Scientist: The target is an ArsR/SmtB family transcription factor from Rathayibacter, possibly just one domain: MDAPRDDDHGDLLRAMKALSNPSKVDIIRYLASVPQATGGLIQASTNLARATLNLHLRELEDLHLVTVDVDLPRGQRTGYGPRYSLDVKRLESIADQQKRFLLRLTDDPPSDTGPAGASAR

The starting binder is this nanobody, numbered sequentially rather than by an antibody scheme: EVQLQASGGGLVQPGGSLRLSCAASGIDSSTFPMSWYRQAPGKQREVVATISKKGVAAYQDSVEGRFTISRDMAKNTVYLQMNSLKPEDTAVYFCNAIQVSGGLLNYWGQGTQVTVSS

Predicted starting complex, target first:
């Protein structure tokens, strides 16, 4: 049988894990309520520690759930305070992928009962 | 019943100052992040400033250094001190209380008009 295809599932599973994290969910729900916000504004509304928030925002950006509006390289963002936005279409896409993935996990392969003598040897 | 009453708007010349007030009732404003939003005609509503439950203030880039959000816990009131006002600050300003943890609670006040023109 073919080896499992894991690149699409790996990205999906990382996204699903992120969406089960209460702090990341709080960030997402806040960003759903505004068109964009700086890290300081997100911190103030979620009451997250700075280091935790920065780690979560980096992960959400890497998953393409959050986009940044600053036209600067990552190392040059100091002093401008990047503005973060929720990518609603990406979030909807993950929800659809999760549905298709879970339904495939609940779909049993066709029962292959083969000729009875084949397995009895 | 939760009510947020925003007041203190008006007409001011560029470089002038205004202080907005948001009186809360039906909630303890110290248990929510409290925010000011603004909406200019034809534009999306944007967050201007937020004060966290712990009293830490944060601002949008365009107002940082000019605006100060504060909370008076005895009066259950949040303020926005707006200094060095510019024509682009012209908007309706709204007070907001939001809690994103658990159930989503998102309360809005009536807006107050701020107009900055020469």

How does it sit?

Colleague: All structures and outcomes here are computed, not measured. The binder's CDR3 meets a target helix: V100 lies against D26, R29 and Y30, S101 hydrogen-bonds to D26, and the backbones of V100 and G102 bond to R29. Along another target helix, the binder's P33 touches S45, T50 and S52 touch A44, and A58 touches G40 and L41. Framework residues Y37, Q44 and V47 cover the target's V34 and P35 loop, with V47 also reaching L41.

Scientist: The first design swaps P to A at position 33 in CDR1 and A to P at position 57 in CDR2. The proline rests on the target's S45, while A57 has no stable contact. Would that make a better binder?

Colleague: Probably not; it looks worse, with no reliable docking. Moving a proline could reshape either loop, but this pair can't separate the effects.

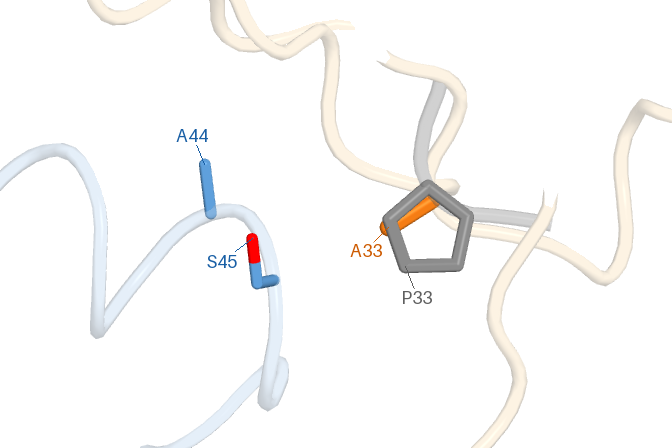
P to A at binder position 33 near the target's A44 and S45, with old side chains gray, new ones orange and target residues blue. Throughout, dashed lines are the polar contacts of just the one model drawn; only those that persist from model to model count as bonds in the text.

Scientist: Does G to I at position 102 make it stickier? That CDR3 glycine bonds to the target's R29 through its backbone.

Colleague: No, it's predicted to be less sticky, and its placement becomes uncertain. Glycine allows backbone angles that branched isoleucine resists, and the bond may depend on them.

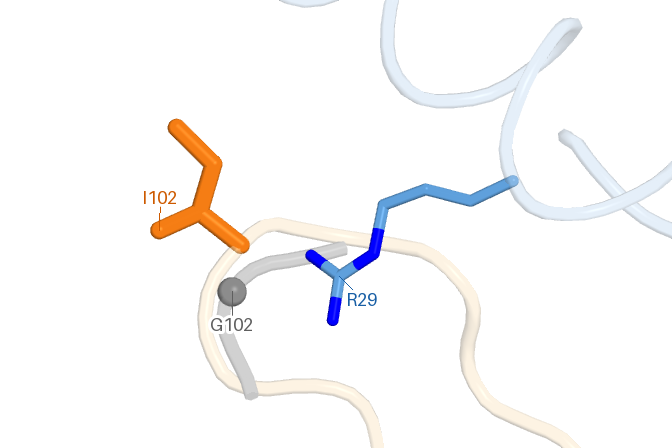
G to I at binder position 102, with the target's R29.

Scientist: In CDR2, Y59 only grazes the target's T38 and L41. How does Y to K at position 59 affect the favorability of binding?

Colleague: It's about unaffected in the prediction, so the baseline, our best design so far, stays. Lysine grazes the same residues, suggesting the tyrosine ring contributes little.

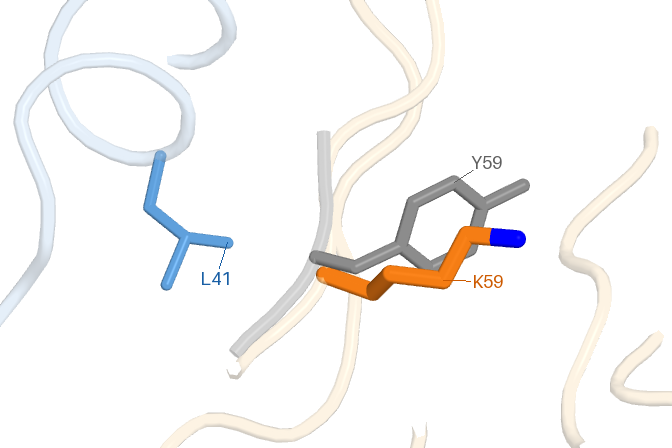
Y to K at binder position 59, with the target's L41.

Scientist: Could S to G at position 101, where serine hydrogen-bonds to the target's D26, cost some grip?

Colleague: Yes, the modelled grip loosens, and no dependable pose emerges. Glycine removes the hydroxyl and adds flexibility to CDR3; either could be responsible.

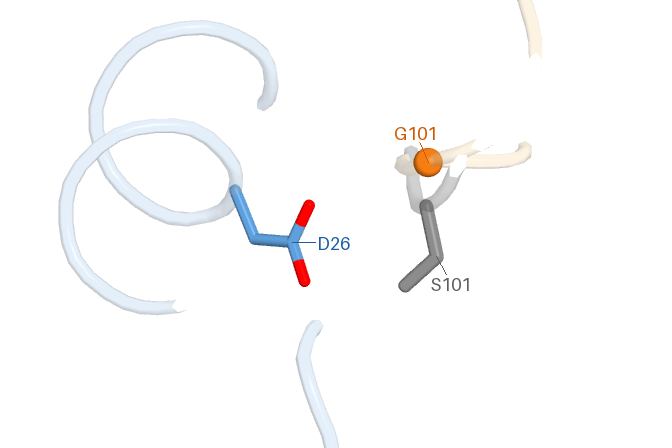
S to G at binder position 101, with the target's D26.

Scientist: Would T to L at position 50 improve it? This CDR2 threonine sits against the target's A44.

Colleague: Probably not; it looks far worse and finds no convincing placement. Threonine lies close to the target helix, so the longer leucine probably lacks room.

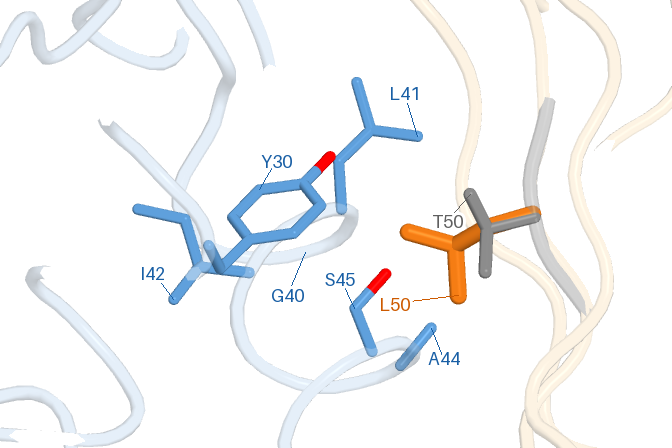
T to L at binder position 50, overlaid on the earlier pose, with the target's Y30, G40, L41, A44 and S45.

Scientist: Next come S to F at position 52 and L to D at position 104. The serine touches the target's A44, and the CDR3 leucine skims R29. Is that stickier?

Colleague: No, it's predicted to be far less sticky, without a trustworthy pose. Aspartate might seem to suit an arginine, but phenylalanine could crowd the helix around A44. Neither swap can be blamed alone.

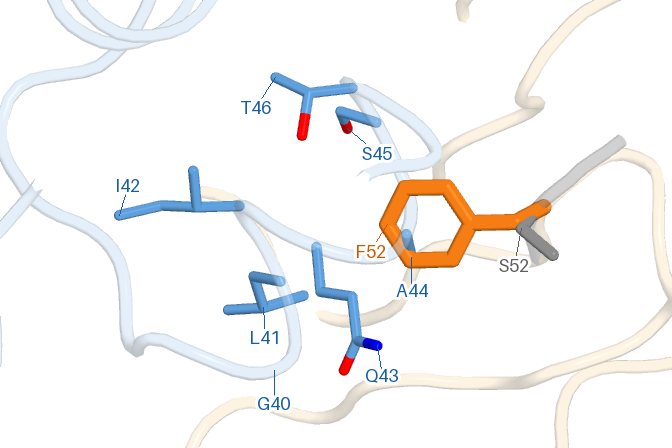
S to F at binder position 52, overlaid on the earlier pose, with the target's G40 through T46.

Scientist: How does P to A at position 33 by itself, changing the residue on the target's S45, affect favorability?

Colleague: Predicted favorability goes down sharply, and the docking is unreliable. So this swap is damaging without the one at 57. Proline's ring probably supplies both a contact surface and a rigid backbone.

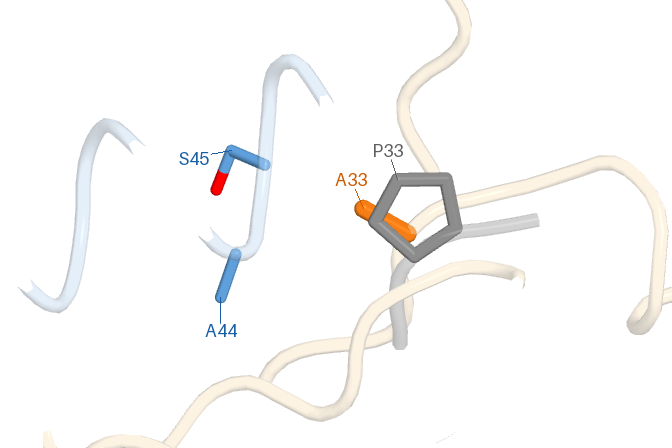
P to A at binder position 33, with the target's A44 and S45.

Scientist: Could K to L at position 54 with Y to L at position 59 cost grip? These CDR2 residues lightly touch the target, K54 at N47 and Y59 at T38 and L41.

Colleague: Yes, the predicted grip loosens, and the binder has no settled placement. Such faint contacts don't explain the loss, and either swap could be behind it.

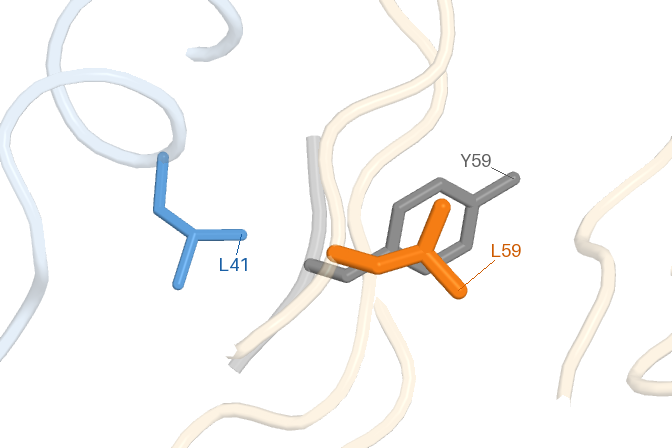
Y to L at binder position 59, with the target's L41.

Scientist: Would Y to W at position 59, again replacing the tyrosine that grazes T38 and L41, make the binder better?

Colleague: Probably, yes, and this design becomes the baseline. W59 makes a backbone hydrogen bond to the target's T38. The neighboring framework residue Q60 now bonds to the target's Q36 backbone and leans on L41. Since the gains involve backbone and a neighbor, the larger ring may help by reseating this stretch of the binder.

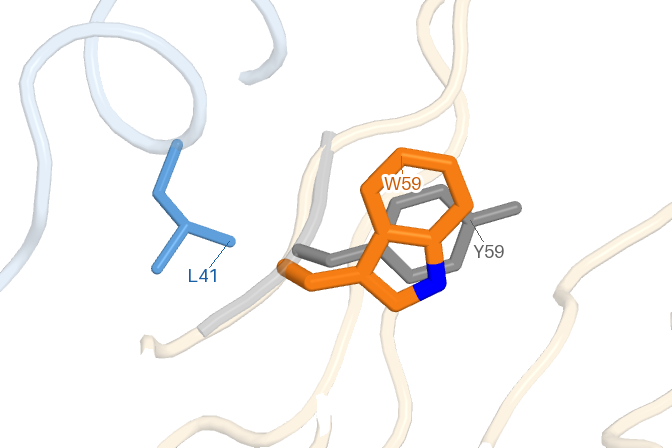
Y to W at binder position 59, with the target's L41.

Scientist: With W59 carried forward, take P to A at position 33 and V to D at position 56. The proline meets the target's S45, and the CDR2 valine brushes A44. Any stickier?

Colleague: No, far less sticky by prediction, with no credible pose. Losing the proline was very damaging before and could account for this, leaving the aspartate's effect unknown.

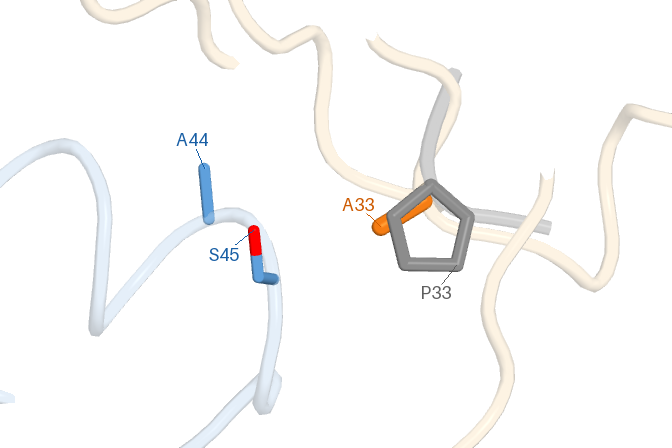
P to A at binder position 33, with the target's A44 and S45.

Scientist: What does T to K at position 50, the threonine against the target's A44, do to favorability?

Colleague: It's expected to fall steeply, and the binder again lacks a clear placement. Both hydrophobic leucine and charged lysine fare badly here, which points to length as the shared problem. Burying a charge could add to it.

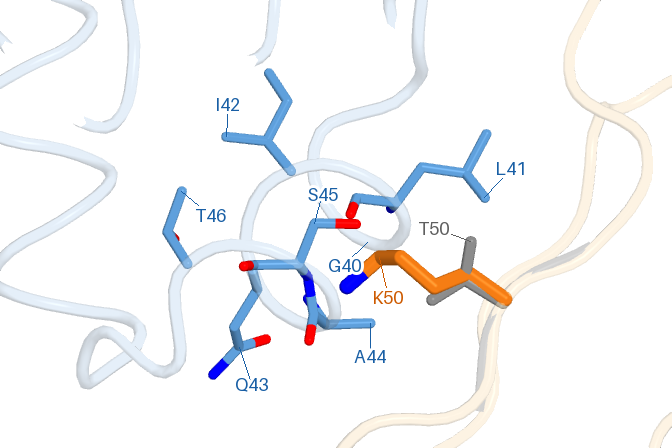
T to K at binder position 50, overlaid on the earlier pose, with the target's G40 through T46.

Scientist: In CDR3, I98 just reaches the target's S33. Could I to L at position 98 cost grip?

Colleague: No, the modelled grip tightens, and L98 joins W59 in the baseline. Leucine settles against the target's Y30. It is the same size as isoleucine but branches farther from the backbone, which may help it reach that ring.

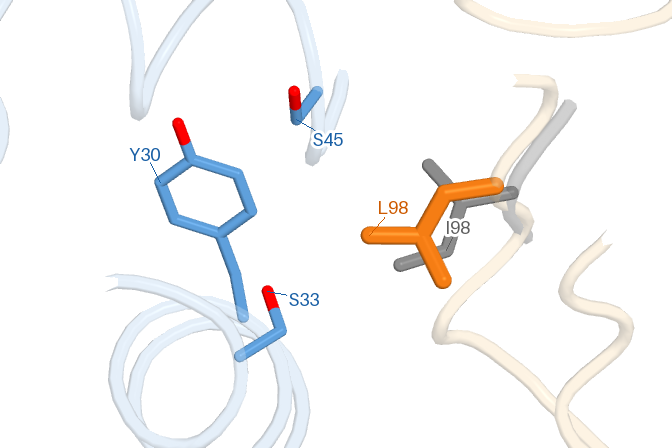
I to L at binder position 98, with the target's Y30, S33 and S45.

Scientist: Would V to N at position 56, where valine brushes the target's A44, be an improvement?

Colleague: Probably not; it looks unchanged, so valine stays. Asparagine brushes A44 just as lightly. The bond from the binder's S101 to D26, which has lapsed in the baseline, reappears without evident benefit.

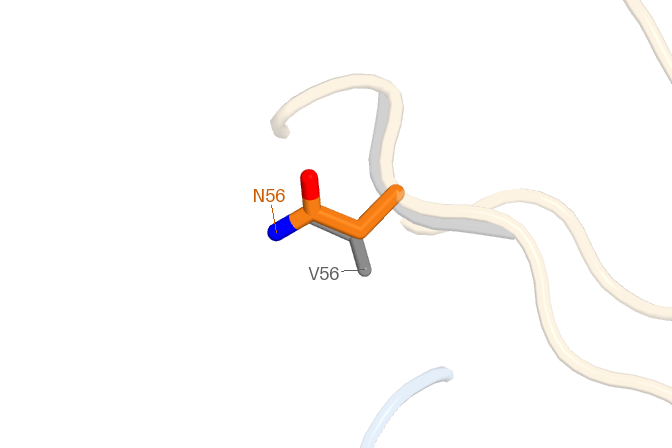
V to N at binder position 56, with no target residue close enough to draw.

Scientist: Does G to N at position 103 make it stickier? This CDR3 glycine has only glancing contact with the target's R29.

Colleague: No, it's predicted to be about equally sticky, and the baseline stands. Asparagine's contact is just as faint, though the S101 bond to D26 returns here too. Position 103 seems to have room for a small polar side chain.

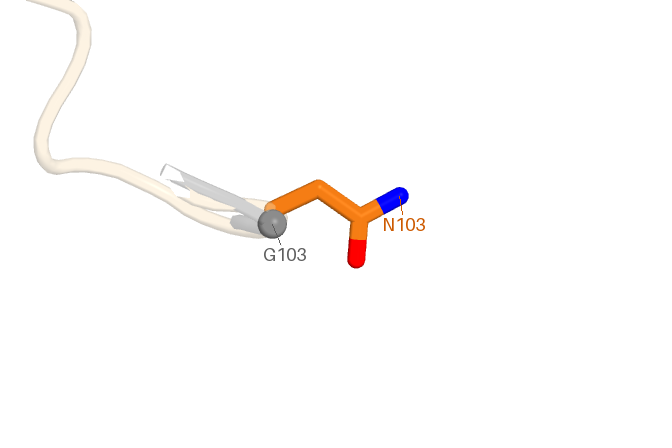
G to N at binder position 103, with no target residue close enough to draw.

Scientist: Now L to K at position 98 and L to Y at position 104. In the baseline, L98 lies on the target's Y30 and L104 now rests on R29. How does favorability respond?

Colleague: Computed favorability goes up, and both swaps enter the baseline. K98 lies against the target's S33 and hydrogen-bonds to it, replacing the Y30 contact, while Y104 stays on R29. Lysine offers reach and a polar tip, and aromatic rings pair well with arginine. Either or both could explain the gain.

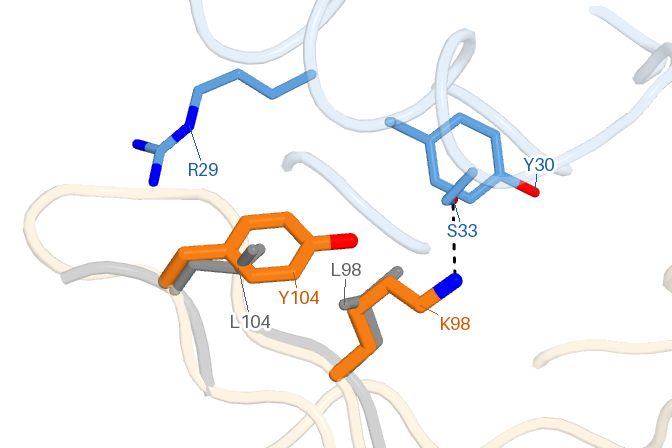
L to K at binder position 98 and L to Y at position 104, with the target's R29, Y30 and S33.

Scientist: On this baseline, could V to N at position 56, still only brushing the target's A44, cost grip?

Colleague: No, the predicted grip stays about as before, and we keep valine. Asparagine again barely meets A44, so this position probably lies at the rim of the interface.

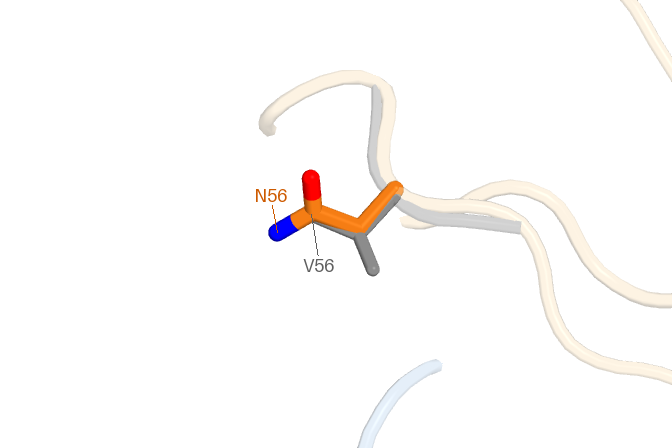
V to N at binder position 56, with no target residue near enough to show.

Scientist: Would S to T at position 52, where serine touches the target's A44, make it better?

Colleague: Probably not; it looks worse, so serine stays. Threonine still touches A44, so the contacts don't explain the drop. Its extra methyl may fit poorly this close to the helix.

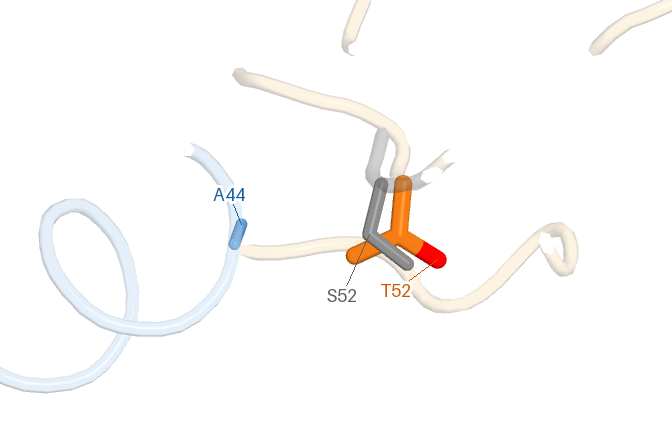
S to T at binder position 52, with the target's A44.

Scientist: Which design is best overall?

Colleague: The one with Y to W at position 59, I to K at position 98 and L to Y at position 104. It's predicted to bind far better than the start, with moderate confidence in its interface. Its sequence is: EVQLQASGGGLVQPGGSLRLSCAASGIDSSTFPMSWYRQAPGKQREVVATISKKGVAAWQDSVEGRFTISRDMAKNTVYLQMNSLKPEDTAVYFCNAKQVSGGYLNYWGQGTQVTVSS

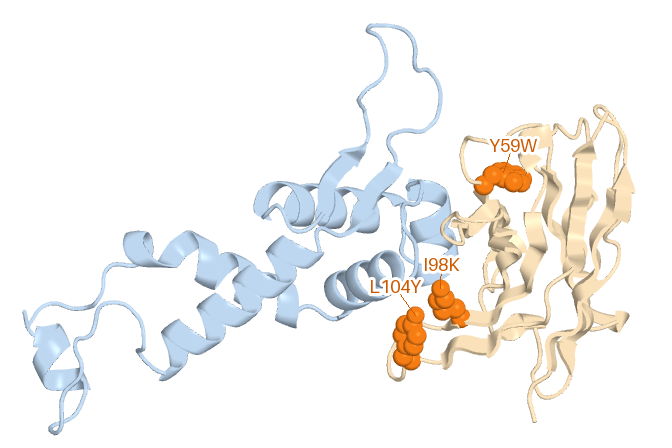
The final complex, with the target pale blue, the binder pale orange and side chains that differ from the start as orange spheres.

Scientist: So what does this target want from a binder?

Colleague: Against the target's helix around A44 and S45, the predictions favor compact residues: proline at 33, threonine at 50 and serine at 52, with A58 beside G40 and L41.

Near the target's Q36 and T38, they favor tryptophan at 59. In the final model it bonds to T38 through its backbone, Q60 bonds to the backbones of Q36 and T38, and D61 forms a salt bridge with the target's R83. The binder's Y37, Q44 and V47 still cover V34 and P35, though none was varied.

In CDR3, V100 and G102 hold the target's R29 through backbone bonds. The predictions favor lysine at 98 for S33 and tyrosine at 104 for R29, supported only as a pair. Serine is preferred to glycine at 101, even though its bond to D26 comes and goes. Asparagine at 56 or 103 makes little difference.

The swaps they disfavor are alanine for proline at 33, long side chains at 50, even one extra methyl at 52, and branched bulk in place of glycine at 102.